Student: How does a binder grip a surface that mixes polar groups with greasy side chains? This site has asparagines, charged residues and exposed backbone close to tryptophan and isoleucine.

Tutor: It has to replace the hydrogen bonds that water supplies while also covering the nonpolar parts. Our target is a bacterial pyridoxamine 5'-phosphate oxidase family protein, and the binder is a nanobody. All structures and outcomes here are computed predictions, untested by experiment.

Student: Here are the sequences, numbered sequentially along each chain rather than by an antibody scheme.

Target: MAKLTSQALEAWNNHDERMVLTTTSQDNAPNSIWVICAKLINDDQFVIANNAFSKTLQNINLGSRGSLLYIAPERESYQVKGTLEYHTDGPIYDDMKIWLDPKFPGKGALVLNIEEVYYGAEQVV

Starting nanobody: QVQLVETGGGLVQPGGSLRLSCTASGFISSNGLMTWYRQAPGKQRELVAVIKLSSGFTNYTDSVRGRFTISRDNTKNMVYLQMNSLKPEDTAVYYCNVQDTASWGQGTQVTVSS

Structure prediction before any mutation:
């Protein structure tokens, strides 16, 4: 698994609240959703709370890879691509239920294992 | 880059209290999530407490709920962890973090022993 660069980490620490998570169906149809509840773990995994996944969850269950797009001031846009794991119990899920505001349902914890990182169009990892 | 410095650790007897401080330098987004973690020797780092800077939402892991209180002072970019009724199992190095940056400071040692 890959890790964020120092620049991508700085942008992550200062990103806009809303991010975009994209998955694909087995027919290669993209599905993008807004997400706001995510946390970076060990600089190589994002945990994204499932508050309202629908087609996204179907895609995850069928083995979709994922893309997380985030942006920070000065249009510092990053896209992170990797493999997805979905948890409804266990340590990652339990931690999520602690850091996630209880007003959000937090039905499950989606892990994105980082493989590629893009700064705009440039692949930096 | 935000830099975080933890202070306030020490040696204390069971039942005692300590107040940890986390001072942040640099910009912290209003969407920021400040977190206290701890790591005992030979164990994985575990989440202890969180505070959401925008809303003031707080939460705790079960083993410290009711004994620890996380709070903030936005005017000084400071977050605190008030630890009461300390137990030997609370012995660990305590770290603060903002949005789980990859870099960890040295932390502050808390030792609870007779």
């Amino acid at each position: 698994m890959a890790k964020l660069t120092s620049q991508a980490l700085e942008a992550w620490n200062n990103h806009d609240e809303r991010m975009v998570l994209t998955t694909t169906s087995q027919d290669n149809a993209p599905n993008s959703i807004w997400v706001i509840c995510a946390k970076l773990i060990n600089d190589d995994q994002f945990v994204i709370a499932n508050n309202a996944f629908s087609k996204t969850l179907q895609n995850i269950n069928l083995g979709s890879r994922g893309s997380l797009l985030y942006i920070a001031p000065e249009r510092e846009s990053y896209q992170v691509k990797g493999t997805l794991e979905y948890h409804t119990d266990g340590p990652i899920y339990d931690d999520m239920k602690i850091w996630l505001d209880p007003k959000f349902p937090g039905k499950g914890a989606l892990v994105l294992n980082i493989e590629e990182v893009y700064y705009g169009a440039e692949q930096v990892v | 880059q935000v830099q975080l410095v933890e202070t306030g650790g020490g040696l204390v007897q069971p039942g005692g209290s300590l107040r940890l401080s986390c001072t942040a330098s640099g910009f912290i987004s209003s969407n920021g999530l400040m977190t206290w973690y701890r790591q005992a020797p030979g164990k994985q780092r575990e989440l202890v407490a969180v505070i959401k800077l925008s809303s003031g939402f707080t939460n705790y892991t079960d083993s410290v709920r009711g004994r620890f209180t996380i709070s903030r002072d936005n005017t000084k970019n400071m977050v605190y962890l008030q630890m009461n009724s300390l137990k030997p199992e609370d012995t660990a190095v305590y770290y603060c973090n903002v949005q789980d940056t990859a870099s960890w400071g040295q932390g502050t040692q808390v030792t609870v022993s007779s």

Each design mutates the incumbent, the best nanobody so far. What happens with Ser29 to Gly and Gly32 to Asn, in CDR1?

Tutor: The design is a better predicted binder and becomes the incumbent. Ser29 only grazes the target's Asn13 and Asn14, whereas Gly29 makes a backbone-to-backbone hydrogen bond with Asn13. Asn32 rests against Asn13 and bonds to its backbone, where Gly32 had no lasting contact. Either mutation could be responsible.

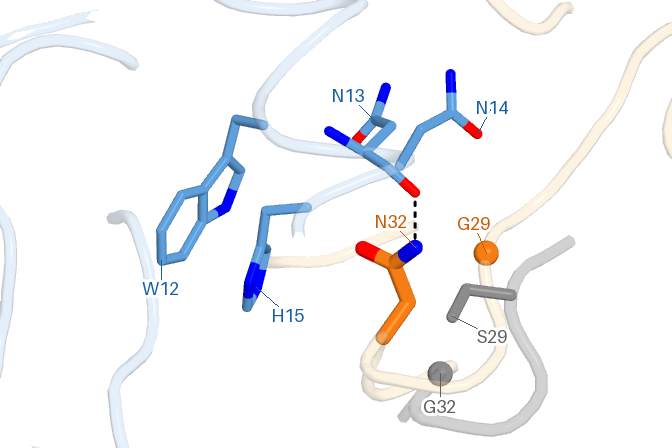
Ser29 to Gly and Gly32 to Asn beside target Trp12 to His15, with old side chains gray, new ones orange and target residues blue. Each close-up shows one of several predicted models, with close polar atoms joined by dashes; the description keeps to bonds found in a majority of the models.

Student: What about Gly29 to Asp?

Tutor: It scores below the incumbent. Asp29 loses the backbone bond to target Asn13, and the binder's Asn31 lets go of target His15 and Glu17. A side chain here probably disturbs the loop's close approach.

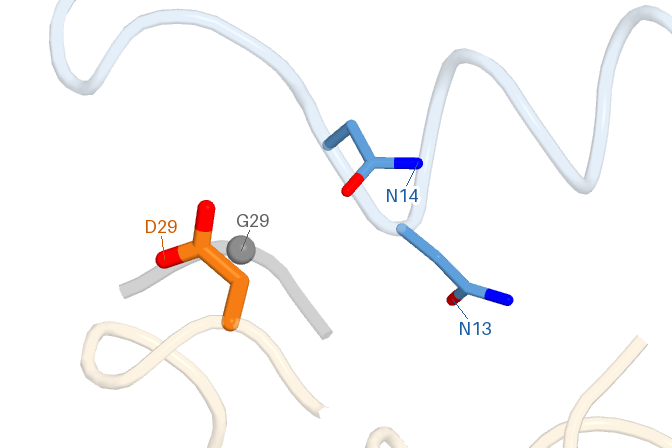
Gly29 to Asp, with target Asn13 and Asn14.

Student: And Ile28 to Leu with Phe57 to Gln, in CDR2?

Tutor: Predicted affinity is far lower, and no reliable complex emerges. Ile28 only brushes the target, but Phe57 lies against the target's Leu100, Asp101 and Pro102. Trading that ring for a polar amide is the likelier cause, though neither mutation appears alone.

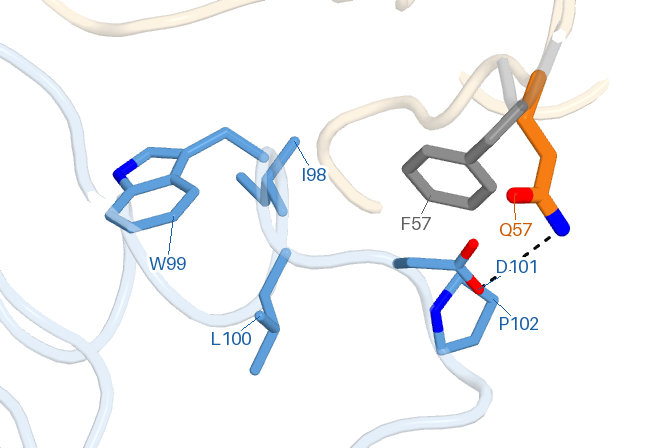
Phe57 to Gln, with target Ile98 to Pro102.

Student: How does Phe27 to Tyr, in CDR1, compare?

Tutor: It scores about level, so Phe27 stays. Either ring sits against target Asn14. Tyr27 also has a backbone bond to Asn13, but the extra hydroxyl brings no evident benefit.

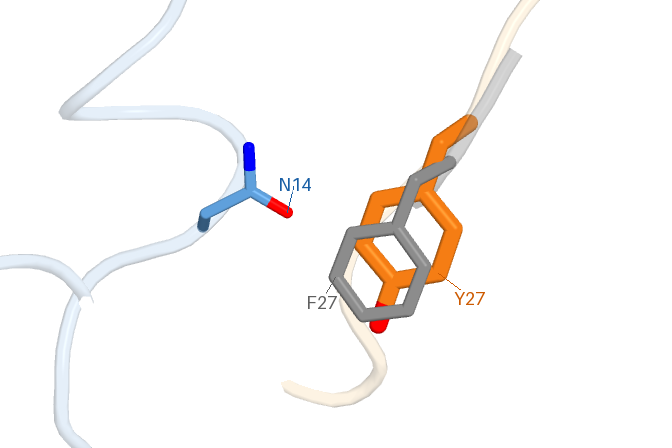
Phe27 to Tyr, with target Asn14.

Student: In CDR3, what does Gln99 to Leu do?

Tutor: This design is superior by the score, and Leu99 is kept. Gln99 leans on target Trp12, while leucine only skims Trp12 and Leu40, so direct contacts don't explain the gain. The binder's Gly29 does add backbone bonding to target Asn13, and leucine may cost less to shield from water than an amide.

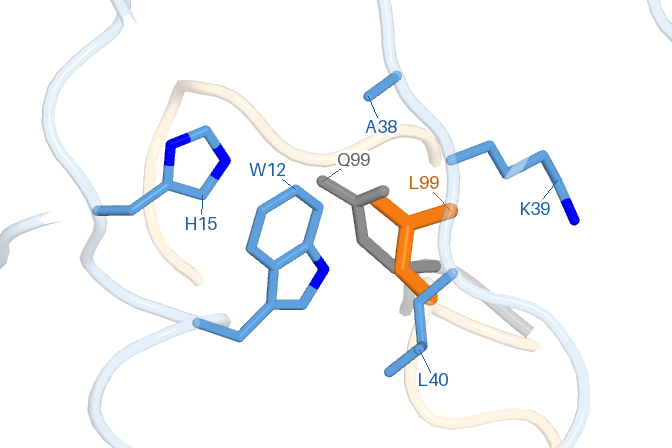
Gln99 to Leu, with target Trp12, His15 and Ala38 to Leu40.

Student: Suppose we take Gly29 to Phe and Asn32 to Ile.

Tutor: That is a much poorer predicted binder, without a trustworthy pose. Both original residues hydrogen-bond to target Asn13. Isoleucine's side chain cannot do that, and phenylalanine may crowd the spot where glycine fits.

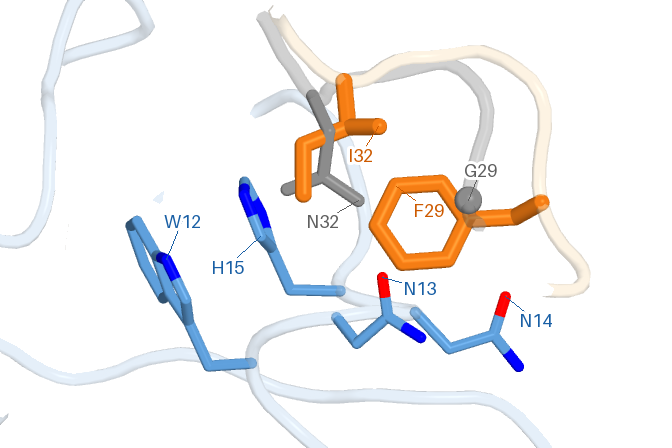
Gly29 to Phe and Asn32 to Ile overlaid on the incumbent's pose, with target Trp12 to His15.

Student: What of Asn31 to Tyr with Leu99 to Pro?

Tutor: It scores far below the incumbent, and its placement is uncertain. Asn31 bonds to the backbone of target His15 and touches Glu17, where a large ring may not fit. Leu99 makes little contact, but proline could distort CDR3 by restricting its backbone.

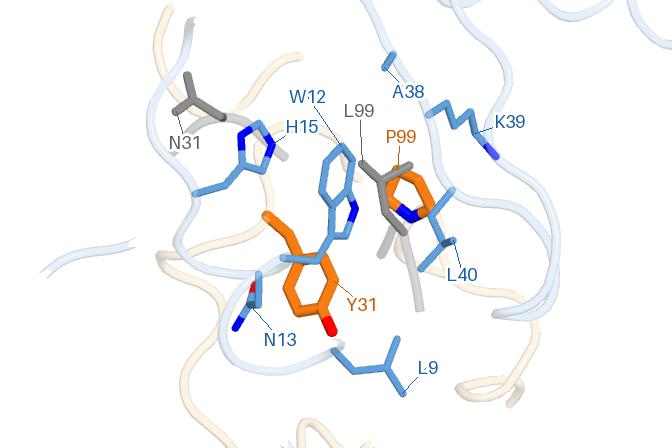
Asn31 to Tyr and Leu99 to Pro overlaid on the incumbent's pose, with target residues including Trp12, His15 and Leu40.

Student: And Leu33 to Glu, in CDR1, with Phe57 to Ala?

Tutor: Predicted affinity is much lower, with no dependable pose. Leu33 covers the target's Lys39 and Trp99. Glutamate might pair with the lysine, but it would put charge beside the tryptophan, while alanine removes the ring lying on target Leu100 to Pro102. Both plausibly cost nonpolar contact.

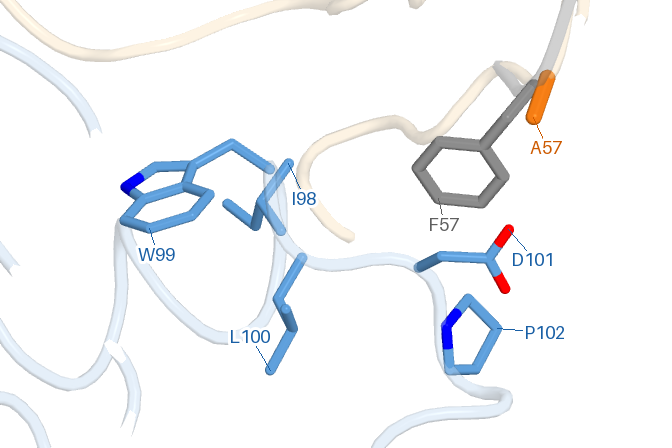
Phe57 to Ala overlaid on the incumbent's pose, with target Ile98 to Pro102.

Student: How about Gly29 to His, with Leu99 back to Gln?

Tutor: The pair is inferior by the score. His29 touches target Asn14 but gives up glycine's bonds to Asn13, and the binder's Phe27 and Asn32 lose bonding there too. Gln99 returns to target Trp12. The result fits the earlier single mutations at both positions.

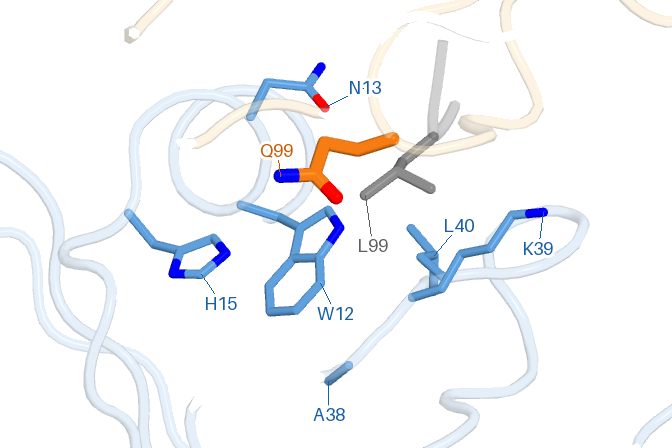
Leu99 to Gln, with target Trp12, Asn13, His15 and Ala38 to Leu40.

Student: What comes of Phe57 to Tyr with Thr101 to Leu, in CDR3?

Tutor: It is a poorer predicted binder. Tyr57 keeps the ring's contacts and adds hydrogen bonds to the backbone of target Ile98 and Leu100. Leu101 reaches target Leu9, whereas threonine grazes Asn42 and Asp43. These contacts don't account for the drop, and neither mutation can be singled out.

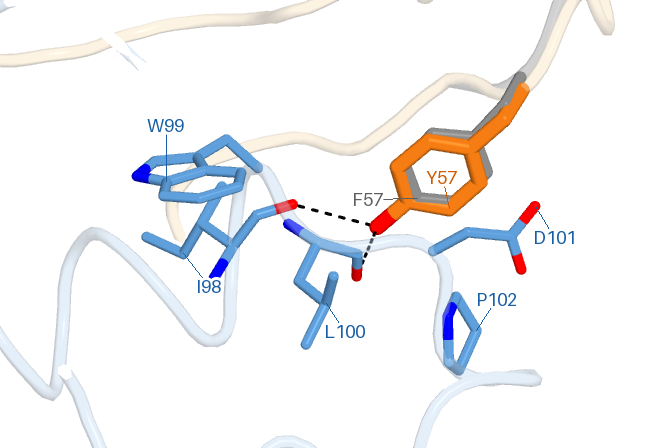
Phe57 to Tyr, with target Ile98 to Pro102.

Student: And Asn32 to Ala with Phe57 to Gly?

Tutor: That scores well below the incumbent, and the complex cannot be placed with confidence. It removes both the amide that bonds to target Asn13 and the ring against target Leu100 to Pro102, probably weakening separate parts of the interface at once.

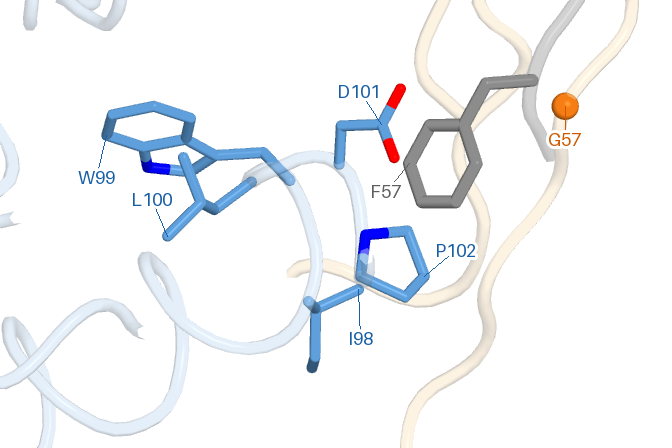
Phe57 to Gly, with target Ile98 to Pro102.

Student: What does Ile28 to Phe do by itself?

Tutor: Predicted affinity is lower. Isoleucine just brushes target Asn13, and phenylalanine just brushes Asn14. Its neighbours change more: Phe27 loses its hold on both asparagines, and Gly29 loses some bonding to Asn13. The larger ring seems to shift the loop.

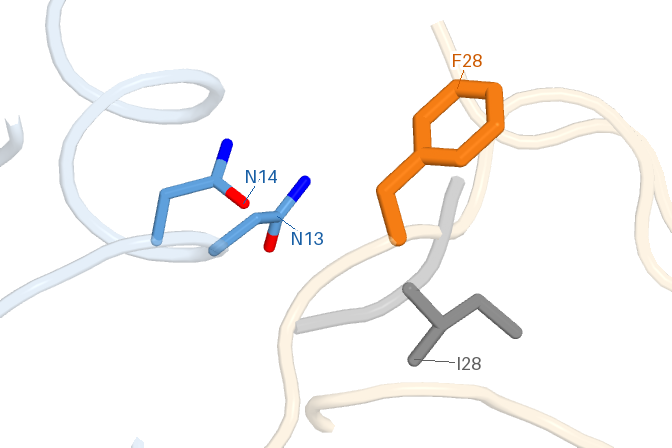
Ile28 to Phe, with target Asn13 and Asn14.

Student: Now take Ile28 to Gln with Leu99 to Trp.

Tutor: This design is far inferior by the score, with no credible pose. Both original residues touch the target only lightly, so lost contacts explain little. Tryptophan may be too bulky beside target Trp12 and Leu40, or glutamine may unsettle CDR1.

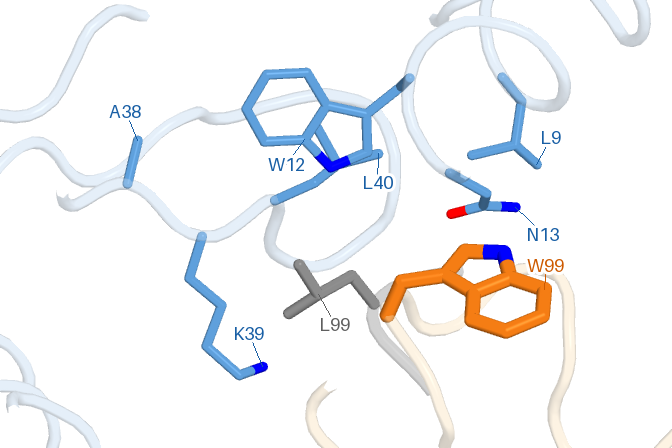
Leu99 to Trp, with target Leu9, Trp12, Asn13 and Ala38 to Leu40.

Student: What about Asn31 to Gln with Leu33 to Phe?

Tutor: It scores above the incumbent, and both mutations are carried forward. Gln31 lies against target His15 and Glu17, without asparagine's bond to the His15 backbone. Phe33 meets target Lys39 and Trp99 as leucine does, and the binder's Asp100 gains contact with target Ile41. A flat ring may suit the tryptophan and the lysine's chain better, but the credit cannot be divided.

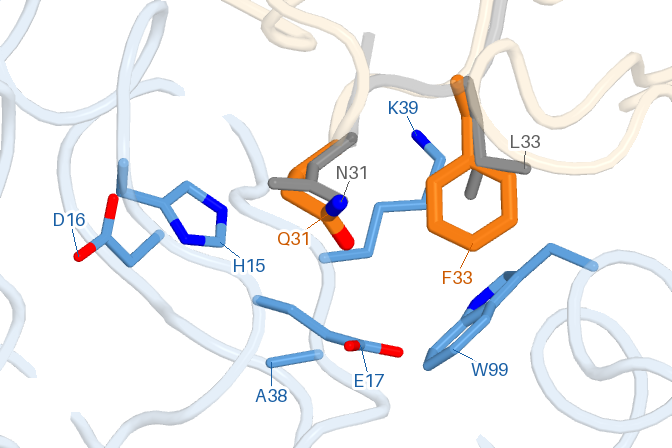
Asn31 to Gln and Leu33 to Phe, with target His15 to Glu17, Ala38, Lys39 and Trp99.

Student: And Asn32 to Asp with Asp100 to Leu, in CDR3?

Tutor: Predicted affinity is far lower, and no convincing pose forms. Asp100 makes a salt bridge with target Lys39, touches Ile41 and bonds backbone to backbone with Asn42. Leucine cannot keep the salt bridge. Asp32, meanwhile, lacks the amide hydrogens that asparagine can donate to target Asn13. Either loss could matter.

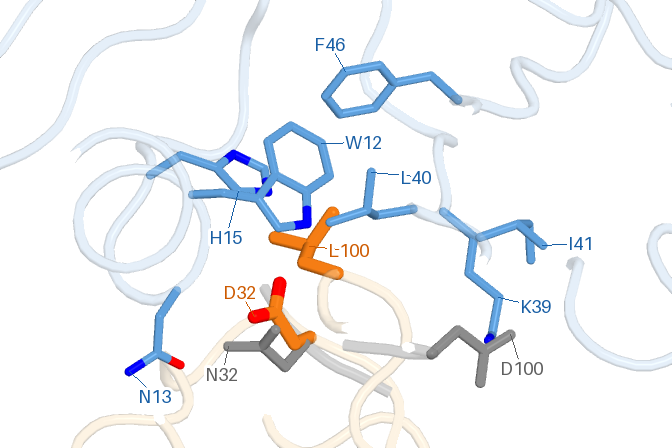
Asn32 to Asp and Asp100 to Leu overlaid on the incumbent's pose, with target residues including Asn13, Lys39 and Ile41.

Student: How does Phe33 to Thr with Leu99 to Ser fare?

Tutor: The design scores below the incumbent. Thr33 makes no lasting contact, giving up target Lys39 and Trp99. Ser99 hydrogen-bonds to target Asn13, which Leu99 rests against in the incumbent, and touches Leu40. That bond apparently cannot offset the loss of nonpolar bulk.

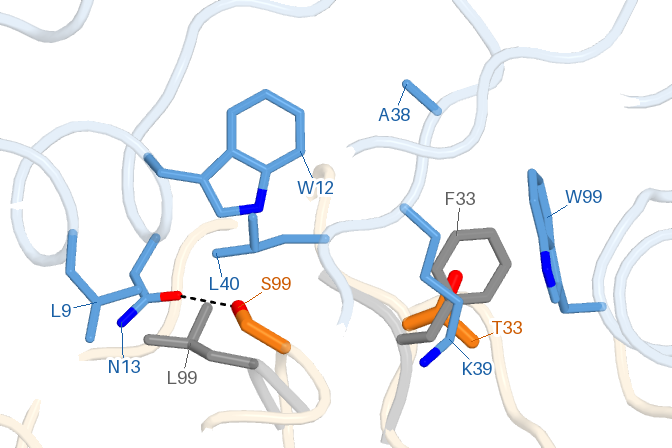
Phe33 to Thr and Leu99 to Ser, with target residues including Asn13, Lys39, Leu40 and Trp99.

Student: Which design comes out best overall?

Tutor: The one carrying Ser29 to Gly, Asn31 to Gln, Gly32 to Asn, Leu33 to Phe and Gln99 to Leu. It is a far better predicted binder than the start, with a confidently modelled interface.

Final nanobody: QVQLVETGGGLVQPGGSLRLSCTASGFIGSQNFMTWYRQAPGKQRELVAVIKLSSGFTNYTDSVRGRFTISRDNTKNMVYLQMNSLKPEDTAVYYCNVLDTASWGQGTQVTVSS

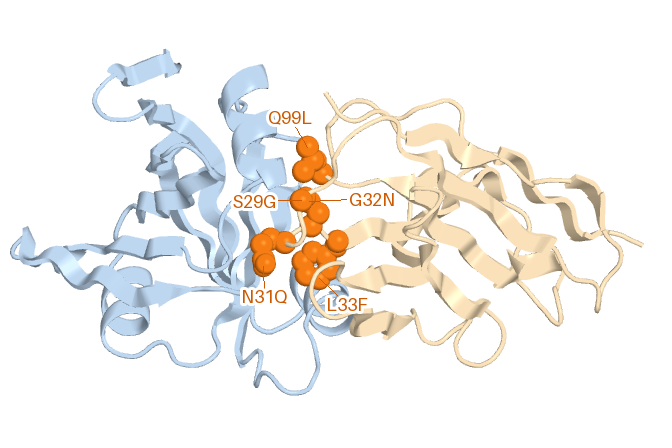
The final complex, with the target pale blue, the binder pale orange and side chains that differ from the start as orange spheres.

Student: So what does this target want from a binder?

Tutor: The predictions favor a CDR1 that fits closely around target Asn13, with glycine at binder position 29 and an asparagine amide at 32. Phenylalanine or tyrosine serves at 27, and Gln31 lies along target His15 and Glu17.

They also favor nonpolar cover for the target's stretch from Ile98 to Pro102, supplied by the binder's Phe33, Leu47, Val50 and Phe57, with Asn59 bonding to the Ile98 backbone. In CDR3, leucine is preferred over glutamine at 99, and Asp100 pairs with target Lys39.

Avoid side chains at binder position 29 and a bulky ring at 28. Be wary of small or polar replacements at 33 and 57, proline or tryptophan at 99, and losing Asn32 or Asp100, although those warnings rest on paired mutations.